# Mutations at the interface of a nanobody with ClpS

The target is the bacterial ATP-dependent Clp protease adaptor ClpS.

Target sequence: MSTQTQEVLELEVVETLEKNIVVFNDEVNTFDHVIDTFVSILKHSEHQAEQCAWIIHTKGKCKVKNGTYEDLEPLCTAILDSGINAEIQ

Starting nanobody, numbered sequentially along the chain: QVQLVESGGSLVQPGGSLRLSCAASGRTLSDYIVGWFRQAPGKEREFVAAILVRAGFTNYADSAKGRFTLSRDNTKNTVYLQMNSLKPDDTAVYYCAARKPNLYVLKPESYDYWGQGTQVTVSS

Modelled complex:
């Protein structure tokens, strides 16, 4: 098996295992609520969570956590239960 | 309850620099997002730049990136827009505006408090 073929397979495996929680903007959630949610659920530092809130505000969305679907699903559900618009992509 | 006053607008030659100021009274800007917007004759008001004053995070419109820089002086309750490499297309009335931080997008209609504007004219 050529070196190039093995490298392509390794990259494809990494891409299929890696998912992200993406959070979207809305007109109702305050930065403080979003910050508290990301710190408690995602274990962000306050600075990291505030930076994510800024990106959501300015760009409309932000990738806030990466991992496998199994790891992310309960976190994404908790974020949705907090009233914040999120999905796994 | 926040009153905003812009200053620093003037006539400059292309390639010149200006610093605009947005001074606030009534409440500290540290609780706000401050945005700069501009309006040229016959055009809609457009976003230029914004700063989350508490954290110092900034965002710039494409037309401003690399040429304009936001900063703040919390002791003077003031935000500054340093404008370098000015072009005739930058000619406009510049407004500062403030809003409380939430997840809503950077558009003029989302800002609660507005200054009266300061004229910037770039011509040879």
């Amino acid at each position: 098996m050529s070196t190039q073929t093995q490298e392509v397979l390794e990259l494809e495996v990494v891409e299929t295992l890696e998912k992200n929680i993406v959070v979207f903007n809305d007109e109702v959630n305050t930065f403080d609520h979003v910050i508290d949610t990301f710190v408690s659920i995602l274990k962000h530092s306050e600075h990291q969570a505030e930076q994510c809130a800024w990106i959501i505000h300015t760009k409309g969305k932000c990738k806030v956590k990466n991992g496998t679907y199994e790891d992310l699903e309960p976190l994404c559900t908790a974020i949705l239960d907090s009233g914040i618009n999120a999905e796994i992509q | 309850q926040v009153q905003l006053v812009e200053s620093g607008g003037s006539l400059v030659q292309p390639g010149g620099s200006l610093r605009l100021s947005c001074a606030a009274s009534g409440r500290t800007l540290s609780d706000y997002i401050v945005g700069w917007f501009r309006q040229a004759p016959g055009k809609e008001r457009e976003f230029v730049a914004a700063i989350l004053v508490r954290a110092g995070f900034t965002n710039y419109a494409d037309s401003a990136k690399g040429r304009f820089t936001l900063s703040r002086d919390n002791t003077k309750n003031t935000v500054y827009l340093q404008m370098n490499s000015l072009k005739p297309d930058d000619t406009a009335v510049y407004y500062c505006a403030a809003r409380k931080p939430n997840l809503y997008v950077l558009k003029p209609e989302s800002y609660d408090y507005w200054g009266q504007g300061t004229q910037v004219t770039v011509s040879s």

All structures and outcomes here are computed predictions, and none is a laboratory measurement.

## A55L, N102S and V105I

Computed scoring of A55L, N102S and V105I against the target places this design far below the starting nanobody, the first incumbent. In the original binder, Ala55 of CDR2 grazes target Glu50. In CDR3, Asn102 makes a backbone hydrogen bond with target His57, and Val105 brushes target Asn25 and His57. The mutant cannot be placed reliably on ClpS, and no single mutation can be blamed.

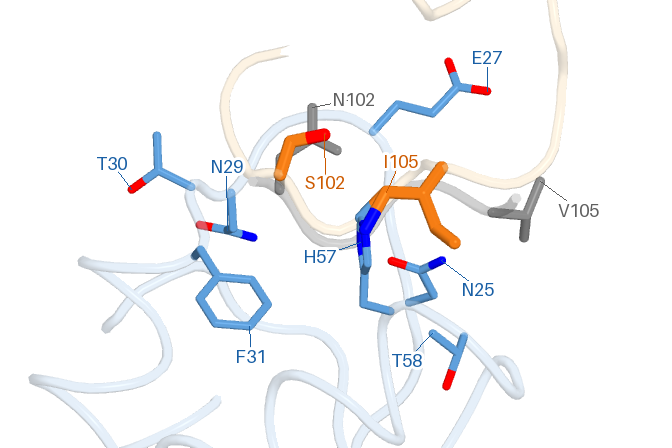
N102S and V105I near target Asn25, Phe31 and His57, with old side chains in gray, new ones in orange and target residues in blue. In every panel, a dashed line is a polar contact in that particular model; the text goes by what most predictions agree on, which may be fewer bonds.

## Y104H and L106Y

Introduced into the incumbent, Y104H and L106Y produce no net change in predicted binding and are not retained. In CDR3, His104 keeps the tyrosine's backbone hydrogen bonds with target Asp26 and His57 but loses its hydrogen bond to Glu27. Binder Tyr106 lies against target His57 and Thr58, as leucine does. A backbone bond between binder Pro101 and target Phe31 also disappears.

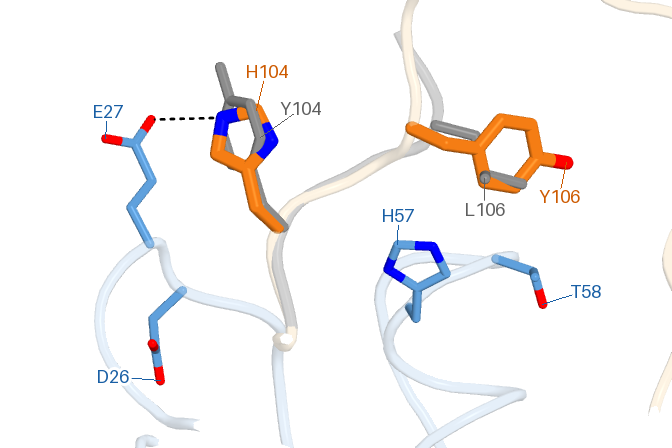
Y104H and L106Y with target Asp26, Glu27, His57 and Thr58.

## A50G, R54Y and L103N

Applied to the incumbent, A50G, R54Y and L103N strongly disfavor predicted binding, leaving no credible complex. Binder Ala50 only skims target Trp54, but Arg54 in CDR2 forms salt bridges with target Asp32 and Glu50. Leu103 in CDR3 nestles between a target loop (Asn25, Asp26, Asn29) and helical Phe31, Val34, Ala53 and Ile56. Losing the charge and putting an amide among hydrophobic residues are both plausible costs.

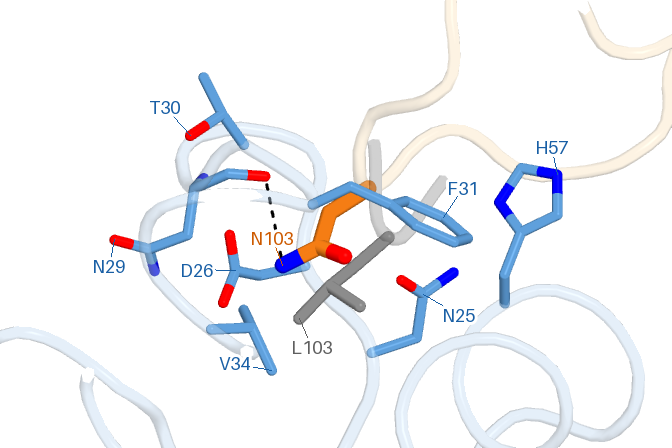
L103N with target Asn25, Asp26, Asn29, Phe31 and Val34.

## R54G

Where R54G is made alone, the binder's predicted affinity falls steeply, and no dependable binding mode emerges. Glycine removes the salt bridges to target Asp32 and Glu50 and may also loosen CDR2. The arginine therefore appears important in its own right.

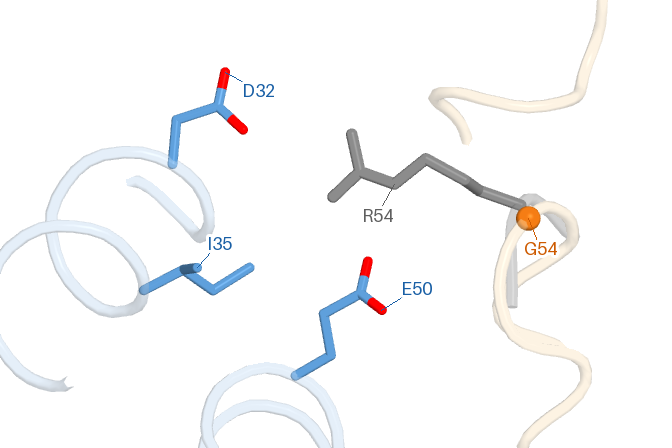
R54G with target Asp32, Ile35 and Glu50.

## L106T

Computed scoring of L106T places it far below the incumbent. Binder Leu106 rests on target His57 and Thr58, and the shorter, beta-branched threonine may fit that surface poorly without supplying a compensating interaction. The mutant complex is too uncertain to confirm this.

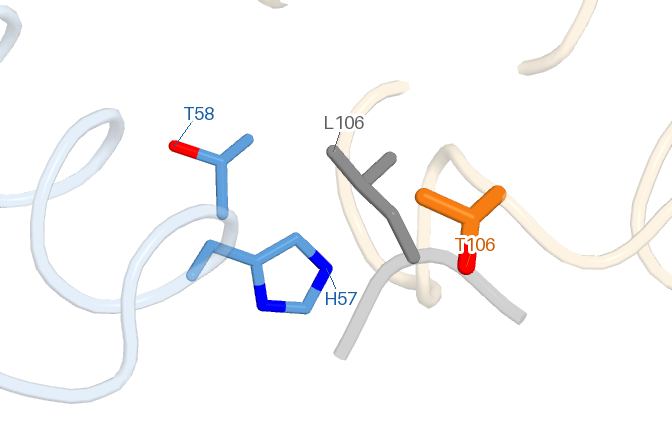
L106T with target His57 and Thr58.

## N59D and L106M

Introduced together, N59D and L106M produce a gain in predicted binding, and this design becomes the incumbent. In CDR2, Asn59 lies against target Trp54 and Thr58; aspartate keeps the threonine contact and adds a salt bridge to target Lys59. Binder Met106 retains target His57 and Thr58 and also reaches Trp54. An acid plausibly suits a site where target Lys59 sits near the binder's like-charged Lys65, but either mutation could supply the gain.

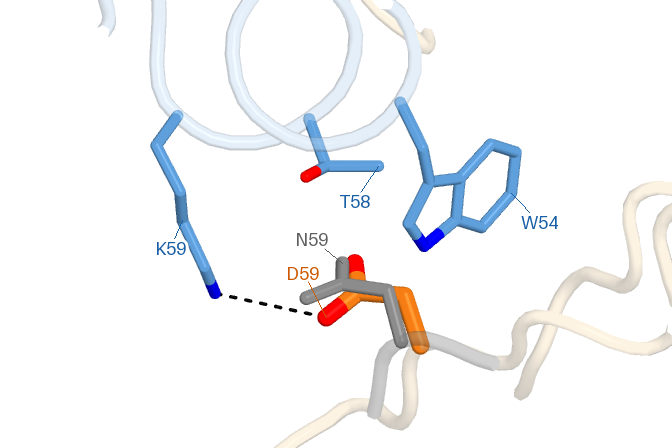
N59D with target Trp54, Thr58 and Lys59.

## A55L after N59D and L106M

Applied to the new incumbent, A55L disfavors predicted binding. Both alanine and leucine contact target Glu50 here, so the extra bulk finds no new partner. Meanwhile, binder Leu52 loses target Glu50, and binder Leu103 loses its packing and backbone bond with target Asn29. The larger side chain may shift how the nanobody sits.

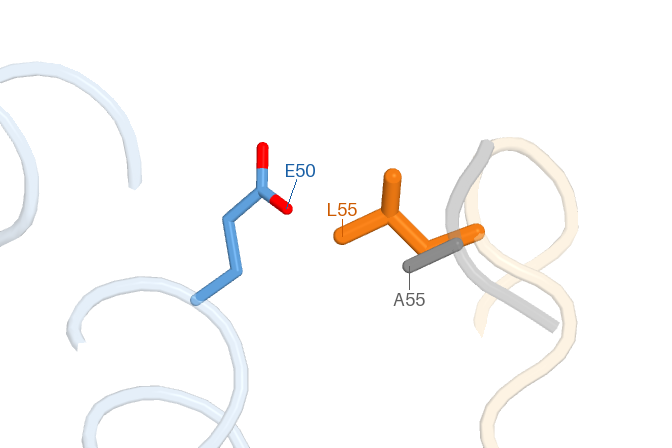
A55L with target Glu50.

## R54Y and L103T

Where R54Y and L103T are made, modelled affinity drops. Binder Tyr54 contacts and hydrogen-bonds to target Glu50, replacing the salt bridges to Asp32 and Glu50. Binder Thr103 gives up leucine's close packing and only grazes target Asn29 and His57, while the neighboring binder Tyr104 loses its backbone bond with target Asp26. Both loops change, so their shares of the loss are unresolved.

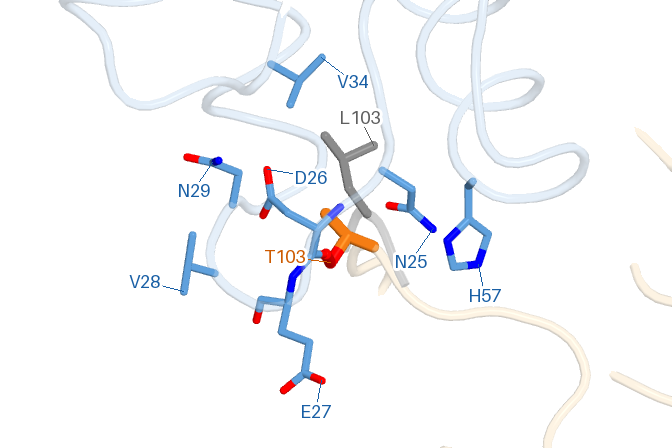
L103T with target Asn25, Asp26, Asn29, Val34 and His57.

## R54S and L103I

Computed scoring of R54S and L103I places the design far below the incumbent, with no trustworthy complex. Serine cannot reproduce arginine's charge pairing with target Asp32 and Glu50, and isoleucine stays hydrophobic but branches closer to the backbone. The R54G result suggests that losing the arginine could be enough.

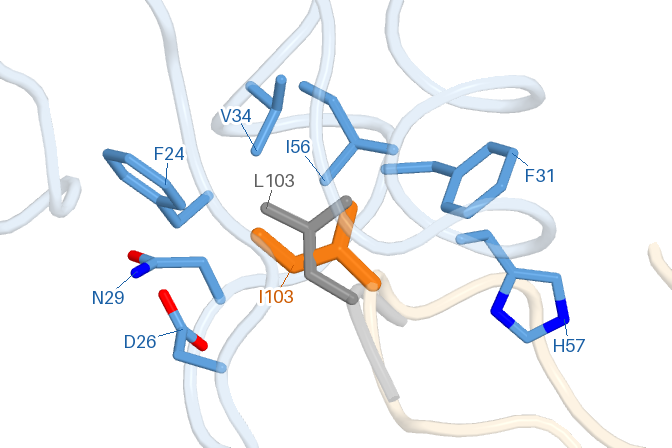
L103I with target Phe24, Asn29, Phe31, Val34 and Ile56.

## F57P

Introduced into the incumbent, F57P produces a large loss in predicted binding. Phe57 in CDR2 spreads across target His47, Glu50, Gln51 and Trp54 on a helix face. Proline removes the aromatic surface and constrains the backbone, either of which might explain why no reliable complex is found.

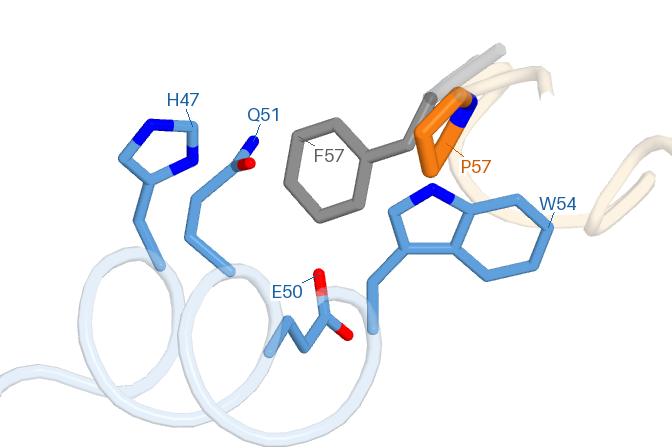
F57P with target His47, Glu50, Gln51 and Trp54.

## L52M

Applied to the incumbent, L52M strongly disfavors predicted binding. Leu52 in CDR2 fits among target Phe31, Glu50 and Trp54. Methionine is also hydrophobic, yet the mutant has no well-defined placement, which suggests that leucine's branched shape matters here.

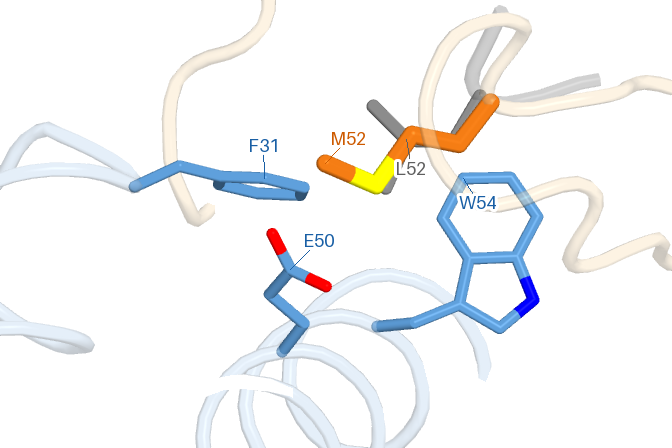
L52M with target Phe31, Glu50 and Trp54.

## T58Q

Where T58Q is made in CDR2, predicted affinity is preserved, and the incumbent stays. Binder Thr58 makes only marginal contact with target Trp54 in this background, whereas Gln58 makes a backbone hydrogen bond to it. Threonine makes such a bond in the starting design, so it probably does not depend on glutamine.

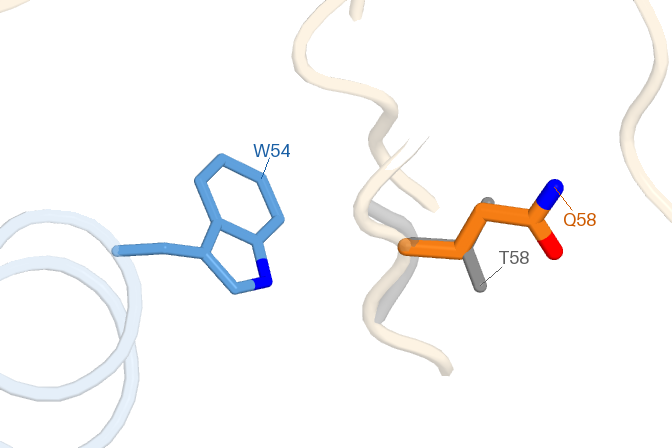
T58Q with target Trp54.

## N102S, Y104Q and V105K

Computed scoring of N102S, Y104Q and V105K places the design above the incumbent, and all three CDR3 mutations are carried forward. Binder Ser102 keeps the backbone bond with target His57. Binder Gln104 preserves the backbone bonds with target Asp26 and His57 and adds a hydrogen bond to Glu27 that tyrosine lacks in this background. Binder Lys105 settles against target Asn25, which valine only brushes. Flexible polar side chains may suit this polar target loop, although none is tested alone.

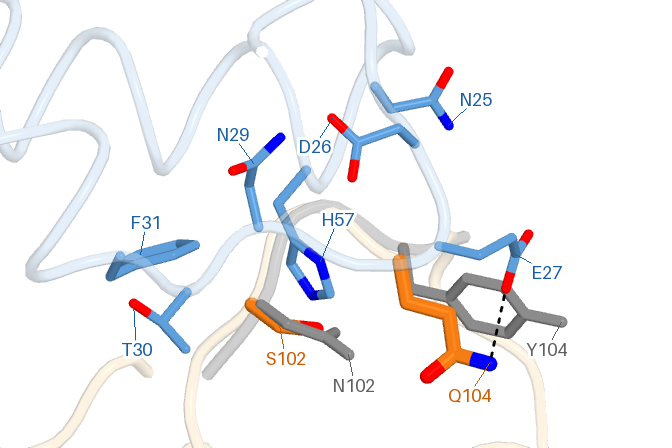
Y104Q and N102S with target Asn25, Asp26, Glu27 and His57.

## A55L after N102S, Y104Q and V105K

Introduced into this incumbent, A55L produces a large loss in predicted binding. Leucine presses on target Glu50, which alanine now scarcely reaches. However, binder Leu52 loses target Phe31 and Glu50, and binder Arg54 loses its salt bridge with target Asp32. Added bulk again seems to displace useful neighbors.

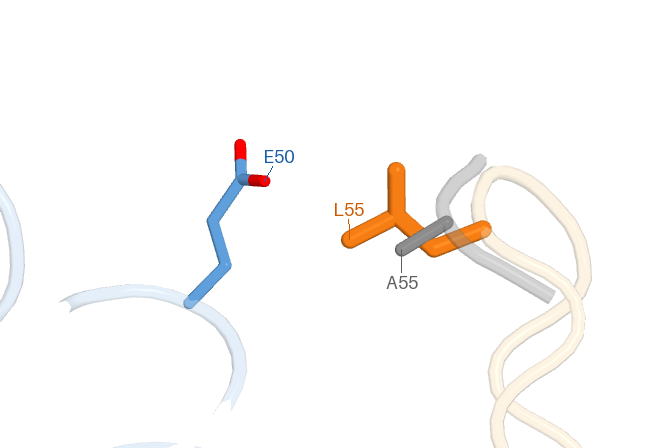
A55L beside target Glu50.

## L52P

Applied to the incumbent, L52P strongly disfavors predicted binding and yields no convincing complex. Proline is unlikely to fill leucine's space among target Phe31, Glu50 and Trp54, and it may distort CDR2. Together with L52M, this points to a narrow shape requirement.

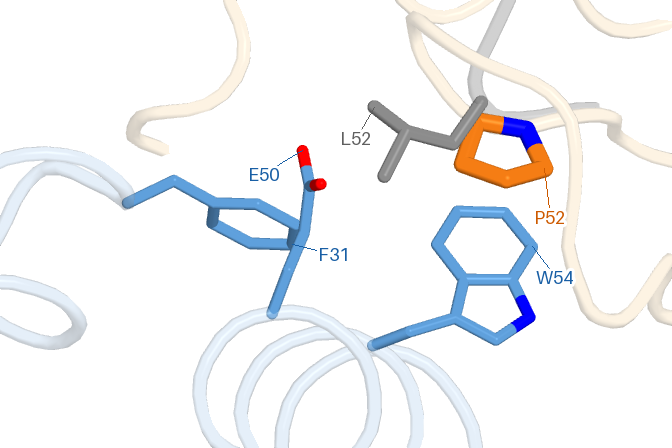
L52P, laid onto the earlier design's pose, with target Phe31, Glu50 and Trp54.

## A50N

Where A50N is made in CDR2, expected affinity is about unchanged, and the mutation is not kept. Asparagine turns alanine's glancing contact with target Trp54 into packing and hydrogen-bonds to target His57, while binder Leu103 loses contact with target Asp26. That loss, or the cost of desolvating an amide, may offset the additions.

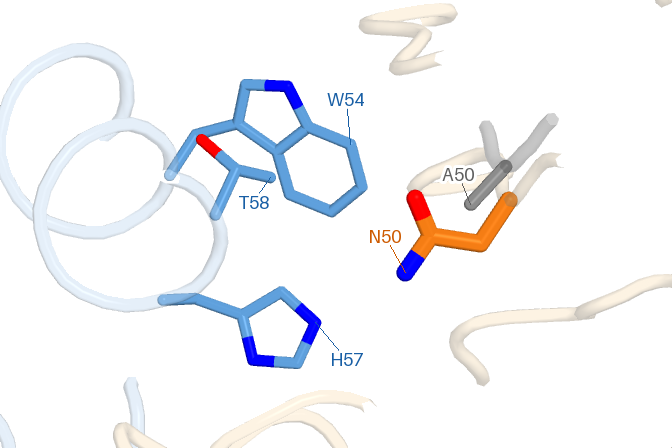
A50N with target Trp54, His57 and Thr58.

## A55W

Computed scoring of A55W places it far below the incumbent. Unlike alanine, the tryptophan lies firmly against target His47 and Glu50 and hydrogen-bonds to the latter. Further contacts appear, including a salt bridge from binder Arg54 to target Glu46. Yet binder Leu52 again loses target Phe31 and Glu50, and Ile33 in CDR1 loses target His57. Disturbance of Leu52 is common to the single mutations at position 55 and may outweigh what they add.

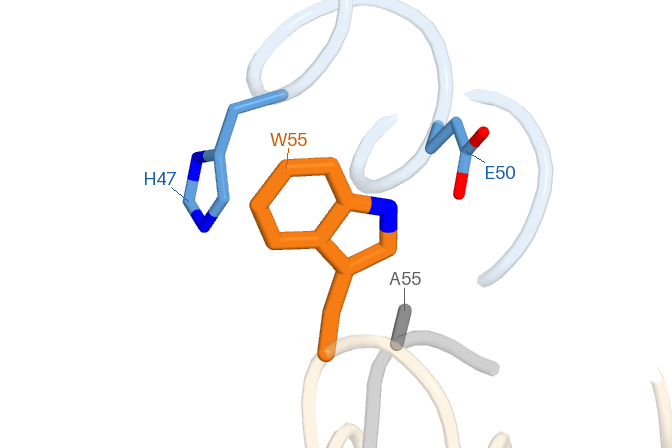
A55W with target His47 and Glu50.

## M106D

Introduced into the incumbent, M106D produces a large gain in predicted binding and is carried forward. In this background, binder Met106 contacts only target His57. Aspartate keeps that packing and adds a hydrogen bond to the histidine, a plausible source of the gain. Polarity alone seems insufficient, since threonine fares badly here, although in the starting background.

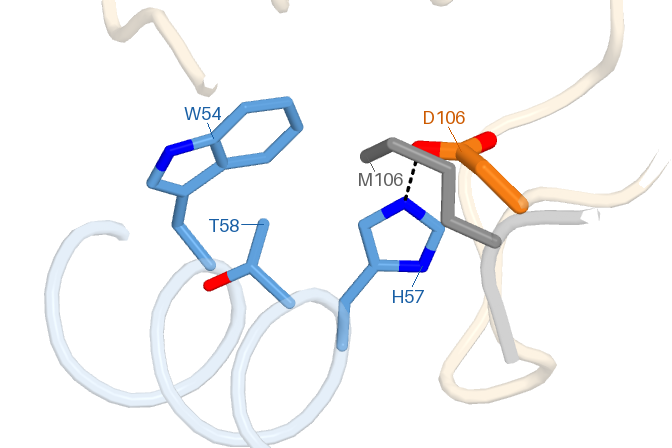
M106D with target Trp54, His57 and Thr58.

## I51V, P101A and L103I

Applied to the incumbent, I51V, P101A and L103I strongly disfavor predicted binding. Binder Val51 skims target Trp54 as isoleucine does, and binder Ala101 keeps proline's packing and backbone bond with target Phe31. Binder Ile103 retains leucine's partners and adds target Ala53. The contacts do not explain the loss, and the three effects cannot be separated.

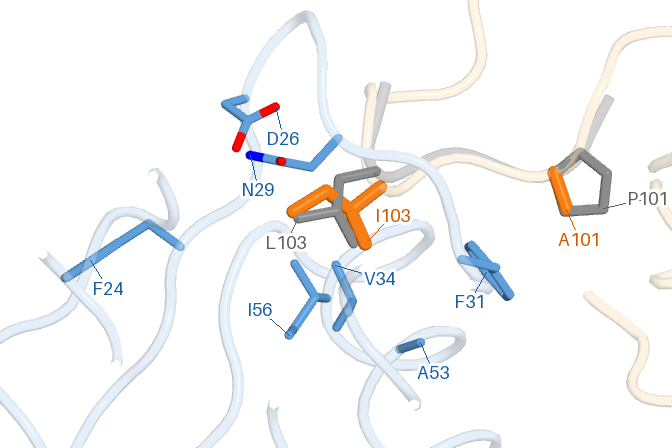
L103I and P101A with target Asn29, Phe31, Val34, Ala53 and Ile56.

## N59D, N102S, Y104Q, V105K and L106D combined

The best design carries these five mutations, with position 106 reached by way of methionine. It is predicted to bind far better than the starting nanobody, and its interface is modelled with confidence.

Final sequence: QVQLVESGGSLVQPGGSLRLSCAASGRTLSDYIVGWFRQAPGKEREFVAAILVRAGFTDYADSAKGRFTLSRDNTKNTVYLQMNSLKPDDTAVYYCAARKPSLQKDKPESYDYWGQGTQVTVSS

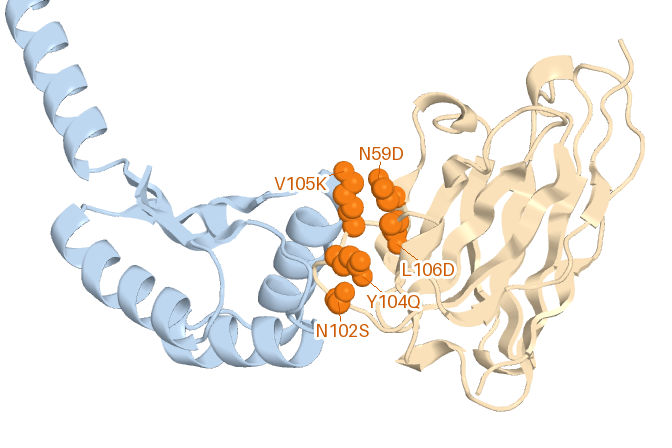
The whole final complex, with ClpS in pale blue, the nanobody in pale orange and side chains that differ from the start as orange spheres.

Against the target's helical surface around Phe31, Glu50 and Trp54, the predictions favor keeping binder Leu52 for its shape, Phe57 for its aromatic face and Arg54 for its charge, which finally pairs with target Glu50. Binder Ile33, never varied, lies against target Trp54 and His57. In CDR3, Pro101, Leu103 and residue 104 bond backbone to backbone with target Phe31, Asn29 and Asp26, and the leucine occupies a hydrophobic patch. Every design replacing Leu103 fares worse, though always with other mutations present.

Around this core, the predictions favor matched polar side chains. The clearest case is binder Asp106 against target His57. An acid at binder position 59, facing target Lys59, and the binder's Ser102, Gln104 and Lys105 are supported only in combinations. The predictions argue against bulk at binder position 55, proline at 52 or 57, methionine at 52, threonine at 106 and removal of Arg54. Extra contacts from binder positions 50 and 58 bring no predicted benefit.